A lone tryptophan sits in a loop at this binding site, among acidic side chains and small hydrophobic patches on neighbouring strands. The target is a Corynebacterium RelE family toxin from a type II toxin-antitoxin system, and the binder is an antibody Fv. Every structure and binding effect described here is computed, not measured.

Target: MNLRPSVAWQIEFSPRARKAVRRLDKQVQRRLFQVLGDLSRLNDPRVRGKALVGGMSGLWRWRVGDYRVIAEIQDDTVTVLVVDVGHRGEIYR

Starting antibody: VH: QVQLVQSGAEVKKPGASVKVSCKASGYTLTNEYIHWVRQAPGQGLEWMGRIHPTYGVIKYAPRLQDRVTMTRDTSTSTVYMELSSLRSEDTAVYYCASGRGTIRYWGQGTTVTVSS VL: DVVMTQSPLSLPVTLGQPASISCKSSQSLLQSPGKNLLNWFQQRPGQSPRRLIYQASKRSPGVPDRFSGSGSGTDFTLKISRVEAEDVGVYYCLQIVQGLQLFGQGTRLEIK

Co-folded model of the target and the binder:
Amino acid sequence: MNLRPSVAWQIEFSPRARKAVRRLDKQVQRRLFQVLGDLSRLNDPRVRGKALVGGMSGLWRWRVGDYRVIAEIQDDTVTVLVVDVGHRGEIYR
Amino acid sequence: QVQLVQSGAEVKKPGASVKVSCKASGYTLTNEYIHWVRQAPGQGLEWMGRIHPTYGVIKYAPRLQDRVTMTRDTSTSTVYMELSSLRSEDTAVYYCASGRGTIRYWGQGTTVTVSS
Amino acid sequence: DVVMTQSPLSLPVTLGQPASISCKSSQSLLQSPGKNLLNWFQQRPGQSPRRLIYQASKRSPGVPDRFSGSGSGTDFTLKISRVEAEDVGVYYCLQIVQGLQLFGQGTRLEIK
């Protein structure tokens, strides 16, 4: 049995989110993956995020500078499914 | 109540493809994965993969990833599983099943027979 | 590769007596936050499977309390405290490993 550093939340990206990430500047991408890595090691990633309301009810968001990460938290499989990434002024439209 | 209704039985020749549908009724599949699981006669259950109909996220079982394709049609609340290059050992009952990450509700099954 | 092994493969039981089914993983599947992603399913003859237990020990709605699940890491157990005639069928464990769903090979429960 290998005891390796913590069991972590799995991060998955939807096709839409993956495309959005590829369009980001490389510096933003690096910061994004650093933030997601930090989230994956938390017991509950909700503690660093905010629940969305209205038409996005059931989703959560986190900040990466001027950008936002929108995800569904799937407790049953310990997975964070990133469904969108975008600039704060555009992502809620 | 959740109901998953699958397309009818199919008989295919080796080398052909089969496409099985799974339609949810009684609600919209917004936050549930649809899984596909097969069971050869007298044998156990084999997970084939899953698709999230809303977000299009797919994961295939590694053993089958070269032959299986899953798609969805959100306008009809239907998902599809297509298995190509059929062999006699693909003869099985094919189930769809729904769940938010764990399998919970099962369809009625679709018998696919592959024979010469 | 992770392998799920059930034992026994065939389980004849006298009505009213307890039954116990084991499911073992070749690797530990304990996940942070301490969740065991292990489910138990029952497949009665001629029927689709139904879920009995999720997260190793939680009963699905409508499942009688004579069914219980326990275990952690690599070793999991489904227990039936008093077997009834309707319990005849095949029982499968299912474990979720890095997004993959891995079934055990099944345990056929029969009444003696």

Numbering is sequential along each chain. Antibody residues are marked heavy-chain or light-chain, and all others belong to the target. The starting antibody is the first working design.

## Variant 1

What do heavy-chain G56V and light-chain L30F do?

Prediction: Affinity is essentially unchanged, and neither mutation is kept. Heavy-chain 56 in CDR-H2 only grazes Pro15 either way, while light-chain 30 in CDR-L1 shifts from brushing Val7 to brushing Ser6. The added bulk finds little to grip.

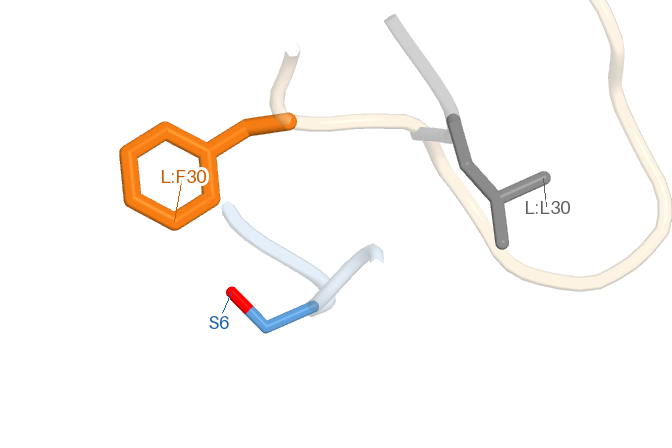
Light-chain L30F near Ser6, with the old side chain gray, the new one orange and target residues blue. Only one of the repeated predictions is pictured each time, with dashes for its possible hydrogen bonds; the description keeps to bonds found in a majority of the models.

## Variant 2

What if light-chain L30F accompanies heavy-chain G101V?

Prediction: The modelled interaction gets much weaker, with no reliable pose. Heavy-chain Gly101 in CDR-H3 originally skims Thr77. Since L30F is tolerated in variant 1, suspicion falls on replacing this glycine.

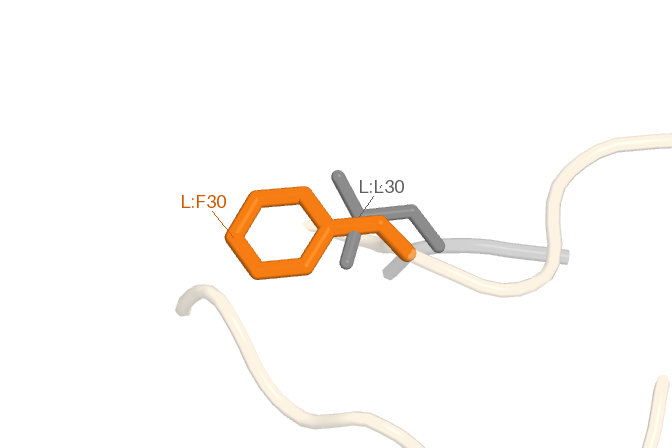
Light-chain L30F, with no target residue close enough to draw.

## Variant 3

How do heavy-chain N31Q and G101P fare?

Prediction: They are expected to reduce affinity sharply, leaving the placement uncertain. Heavy-chain Asn31 in CDR-H1 has little contact with Glu72 to lose. The likelier cause is again position 101, where CDR-H3 may need glycine's flexibility or small size.

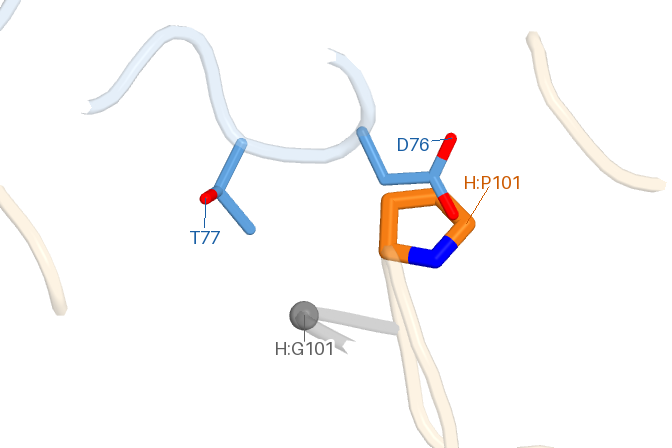
Heavy-chain G101P beside Asp76 and Thr77.

## Variant 4

What follows from light-chain S28G and S32K?

Prediction: Modelled affinity falls, and no dependable pose emerges. In the working design, light-chain Ser28 makes no steady contact and Ser32 lightly touches Val7, Ala8, Asn43 and Val78. These contacts do not explain the loss.

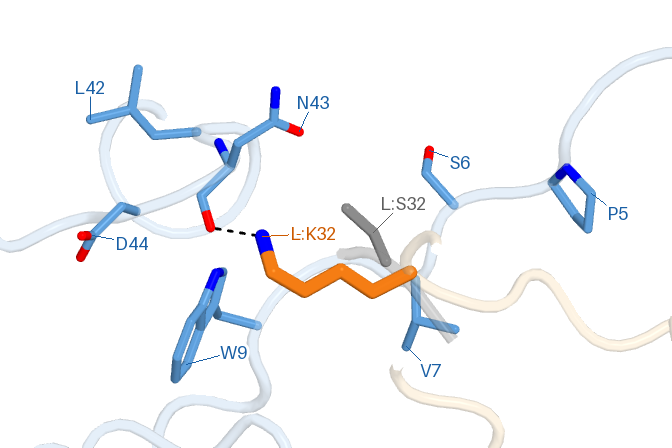
Light-chain S32K near Ser6, Val7, Trp9 and Asn43.

## Variant 5

How does the antibody respond to light-chain S32R and L37S?

Prediction: The pair is predicted to diminish binding greatly, with no trustworthy pose. Light-chain Leu37 normally rests against Thr77 and Val78, and a small polar serine probably cannot cover that patch. The arginine's share is unclear from this variant alone.

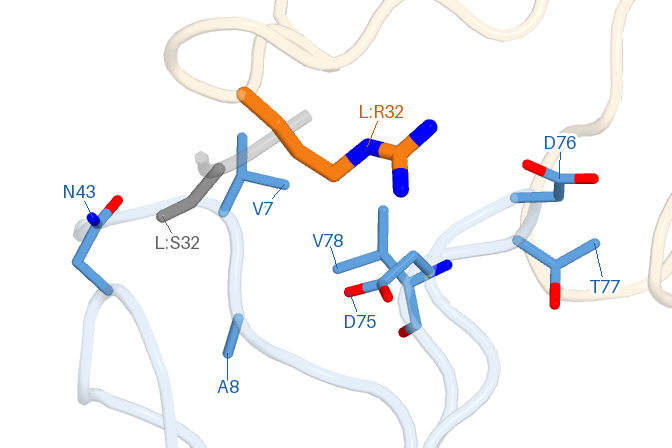
Light-chain S32R near Val7, Ala8, Asn43 and Val78.

## Variant 6

What about light-chain S32R with P33L?

Prediction: The modelled interaction gets stronger, and this becomes the working design. Both CDR-L1 positions previously make only glancing contacts. Light-chain Arg32 now lies against Trp9, Arg41, Asn43 and Val78. Light-chain Leu33 contacts Trp9, Asn43, Asp44 and Asp75, and its backbone hydrogen-bonds to Asn43.

Longer side chains appear to fill space beside the tryptophan, and replacing proline frees a backbone NH. Neither mutation earns the credit alone.

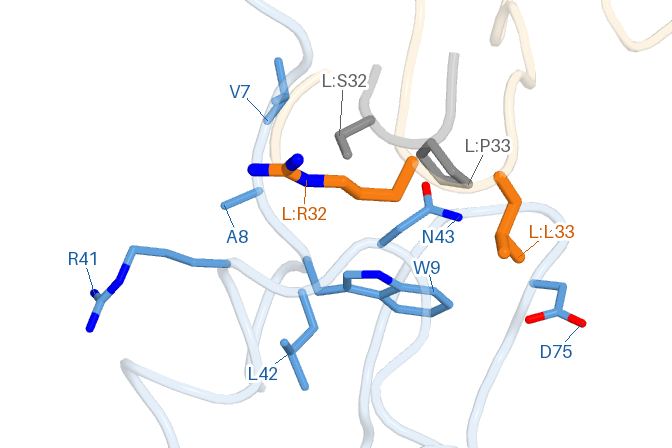
Light-chain S32R and P33L around Trp9, Arg41, Asn43 and Asp75.

## Variant 7

What comes of heavy-chain Y55I and light-chain I96Y?

Prediction: The computed effect is strongly negative, and the pose is unresolved. Heavy-chain Tyr55 had covered Leu81 and Val83, and light-chain Ile96 in CDR-L3 had met Thr77. Either new shape could fit poorly.

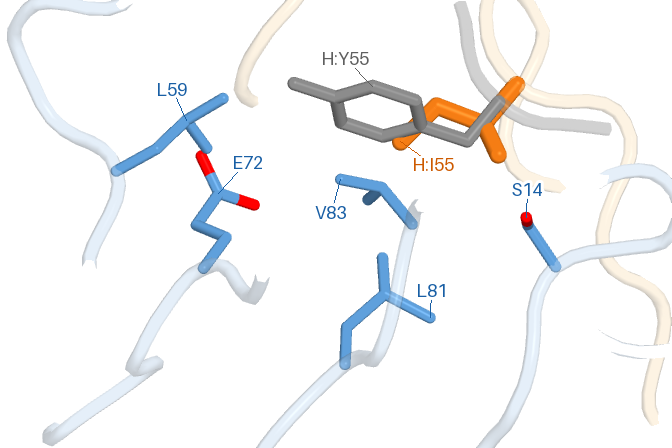
Heavy-chain Y55I near Leu81 and Val83.

## Variant 8

How do light-chain L30F and L33F affect binding?

Prediction: Computed affinity drops steeply, without a credible pose. Light-chain Leu30 only skirts Ser6 and Val7, whereas Leu33 nestles among Trp9, Asn43, Asp44 and Asp75. A rigid ring may be too bulky for that space.

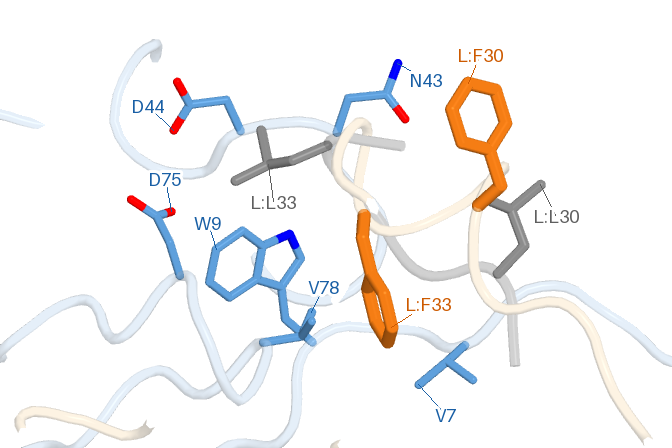
Light-chain L33F and L30F with Val7, Trp9, Asn43 and Asp75.

## Variant 9

What happens with heavy-chain H52K and light-chain G99L?

Prediction: They are expected to enhance affinity, and both enter the working design. Heavy-chain His52 in CDR-H2 hardly reaches Glu72, Gln74 or Leu81, but lysine forms a salt bridge with Glu72 and lays its chain against Leu81. In CDR-L3, light-chain Leu99 covers Gln10, Glu12 and Thr79, where glycine has no lasting contact.

Together these gains seem to outweigh losing heavy-chain Lys59's salt bridge to Glu12 and some light-chain Leu33 packing.

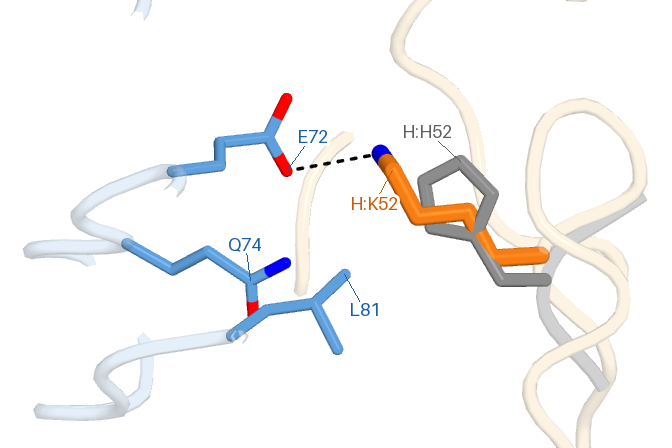
Heavy-chain H52K beside Glu72, Gln74 and Leu81.

## Variant 10

Where do heavy-chain Y33R and light-chain L30Q lead?

Prediction: The modelled interaction weakens greatly, and its geometry is uncertain. Heavy-chain Tyr33 in CDR-H1 had both packed against Gln74 and hydrogen-bonded to it. Losing that ring plausibly matters more than altering the peripheral light-chain Leu30.

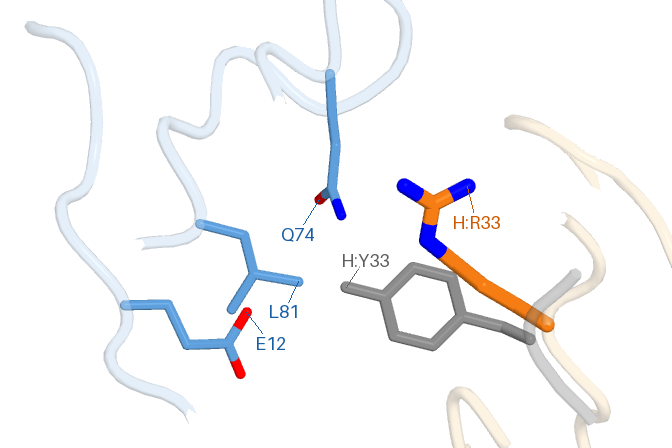
Heavy-chain Y33R near Glu12, Gln74 and Leu81.

## Variant 11

What is the effect of light-chain L30F and L99W?

Prediction: The computed effect is negative. Light-chain Trp99 merely brushes Glu12, giving up leucine's packing on Gln10, Glu12 and Thr79, so it may be too large. Light-chain Phe30 holds no steady contact, and neighbouring Gln31 loses Val7 and Val78.

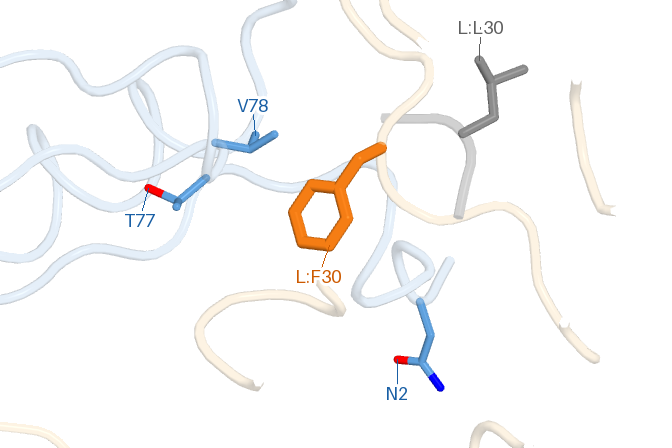
Light-chain L30F with Asn2, Thr77 and Val78.

## Variant 12

How do heavy-chain Y55N and light-chain R32N perform?

Prediction: They are predicted to diminish binding severely, and no convincing pose remains. Light-chain Arg32 had reached Ser6 and hydrogen-bonded to Asn43. Asparagine may be too short there, and too polar to replace heavy-chain Tyr55 against Leu81 and Val83.

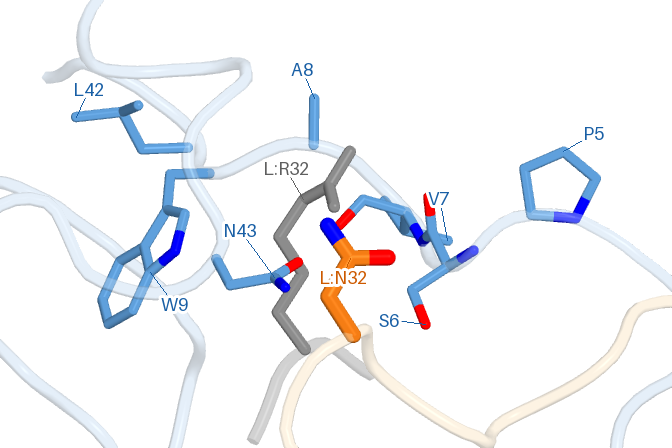
Light-chain R32N near Ser6, Trp9 and Asn43.

## Variant 13

What results from heavy-chain Y55L and light-chain Q31A?

Prediction: Modelled affinity rises, and both mutations join the working design. Heavy-chain Leu55 touches Leu81 and Val83 more lightly than tyrosine, so the ring is dispensable. Light-chain Ala31 keeps Val78 but releases Val7, while neighbouring Arg32 gains hydrogen bonds to the backbones of Ser6 and Val7.

The smaller alanine may let CDR-L1 settle closer, though the two mutations are not tested separately.

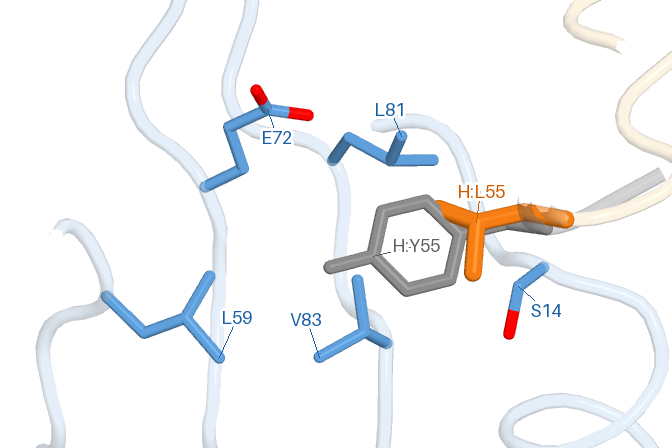
Heavy-chain Y55L near Leu81 and Val83.

## Variant 14

What do heavy-chain G56D and light-chain L33N bring?

Prediction: Expected affinity holds about level, so the working design stays. Heavy-chain 56 still only grazes Pro15. Light-chain Asn33 keeps Trp9 and hydrogen-bonds to the Asp75 backbone, but drops Asn43 and Asp44. Light-chain Ser28 and Leu30 gain hydrogen bonds to Ser6 as Arg32 loses others, suggesting an even trade.

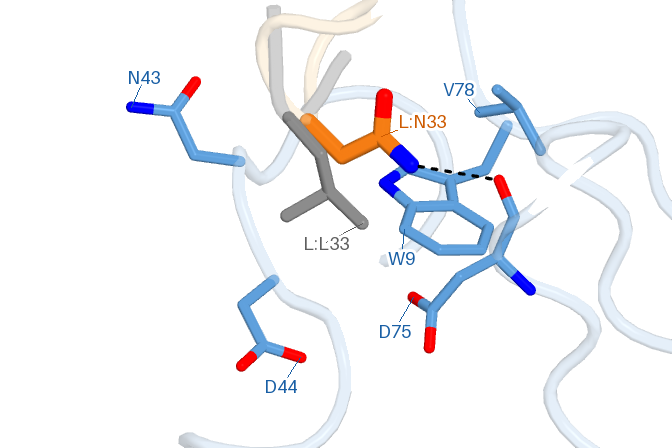
Light-chain L33N among Trp9, Asn43, Asp44 and Asp75.

## Variant 15

What if heavy-chain Y33E is paired with light-chain L30G?

Prediction: Computed affinity falls a long way. Light-chain Gly30 preserves leucine's backbone hydrogen bond with Val7. Heavy-chain Glu33, however, abandons Gln74 and only skims Thr77, while heavy-chain Lys52 swaps Glu72 for Glu12. Losing tyrosine and adding negative charge near an acidic surface probably both hurt.

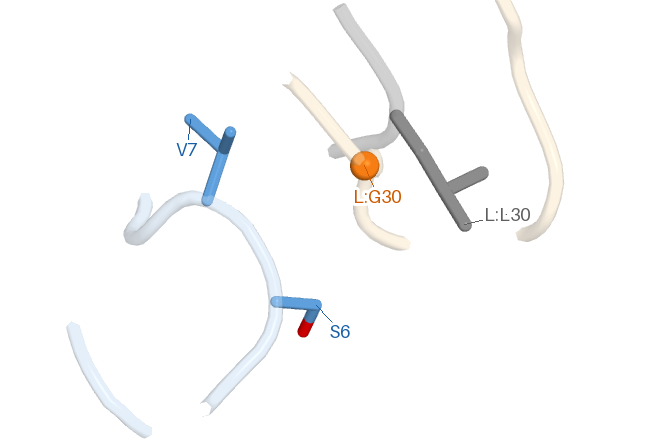
Light-chain L30G beside Ser6 and Val7.

## Variant 16

How do light-chain L33F and L37G play out?

Prediction: The pair is expected to reduce affinity greatly. Of leucine's partners, light-chain Phe33 retains only Asp75, and light-chain Gly37 lets go of Thr77 and Val78. This echoes variants 5 and 8, although neither position is isolated.

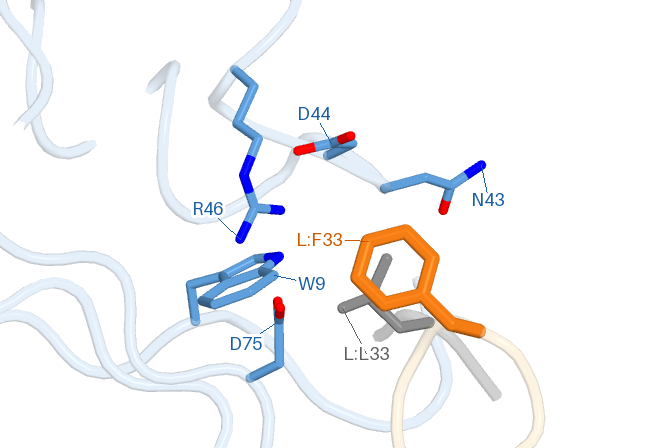
Light-chain L33F near Trp9, Asn43, Asp44 and Asp75.

## What the target wants

The best design overall is variant 13, carrying heavy-chain H52K and Y55L with light-chain Q31A, S32R, P33L and G99L. Its interface is confidently modelled, and its predicted binding is far stronger than at the start.

Final antibody: VH: QVQLVQSGAEVKKPGASVKVSCKASGYTLTNEYIHWVRQAPGQGLEWMGRIKPTLGVIKYAPRLQDRVTMTRDTSTSTVYMELSSLRSEDTAVYYCASGRGTIRYWGQGTTVTVSS VL: DVVMTQSPLSLPVTLGQPASISCKSSQSLLARLGKNLLNWFQQRPGQSPRRLIYQASKRSPGVPDRFSGSGSGTDFTLKISRVEAEDVGVYYCLQIVQLLQLFGQGTRLEIK

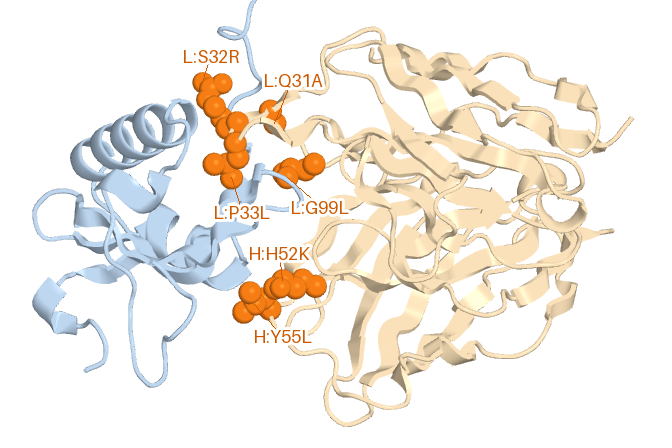
The final complex, with the target pale blue, the antibody pale orange and mutated side chains as orange spheres.

On the heavy chain, the predictions favor positive charges facing the glutamates: Arg50 for Glu12 and Lys52 for Glu72. They also favor Tyr33 on Gln74, hydrophobic Leu55 and Val57 near Leu81, and glycine at 101.

On the light chain, they favor a small residue at 31 beside Arg32, which reaches Trp9 and hydrogen-bonds to the target's loop backbones. Leucine or asparagine suits 33, while leucines at 37 and 99 cover Thr77 and Val78, and Gln10, Glu12 and Thr79, respectively.

Because mutations come in pairs, individual effects remain inferences. The predictions nevertheless argue against charged residues at heavy-chain 33, replacing heavy-chain Gly101, shrinking light-chain Leu37, and bulky aromatic rings at light-chain 33 or 99.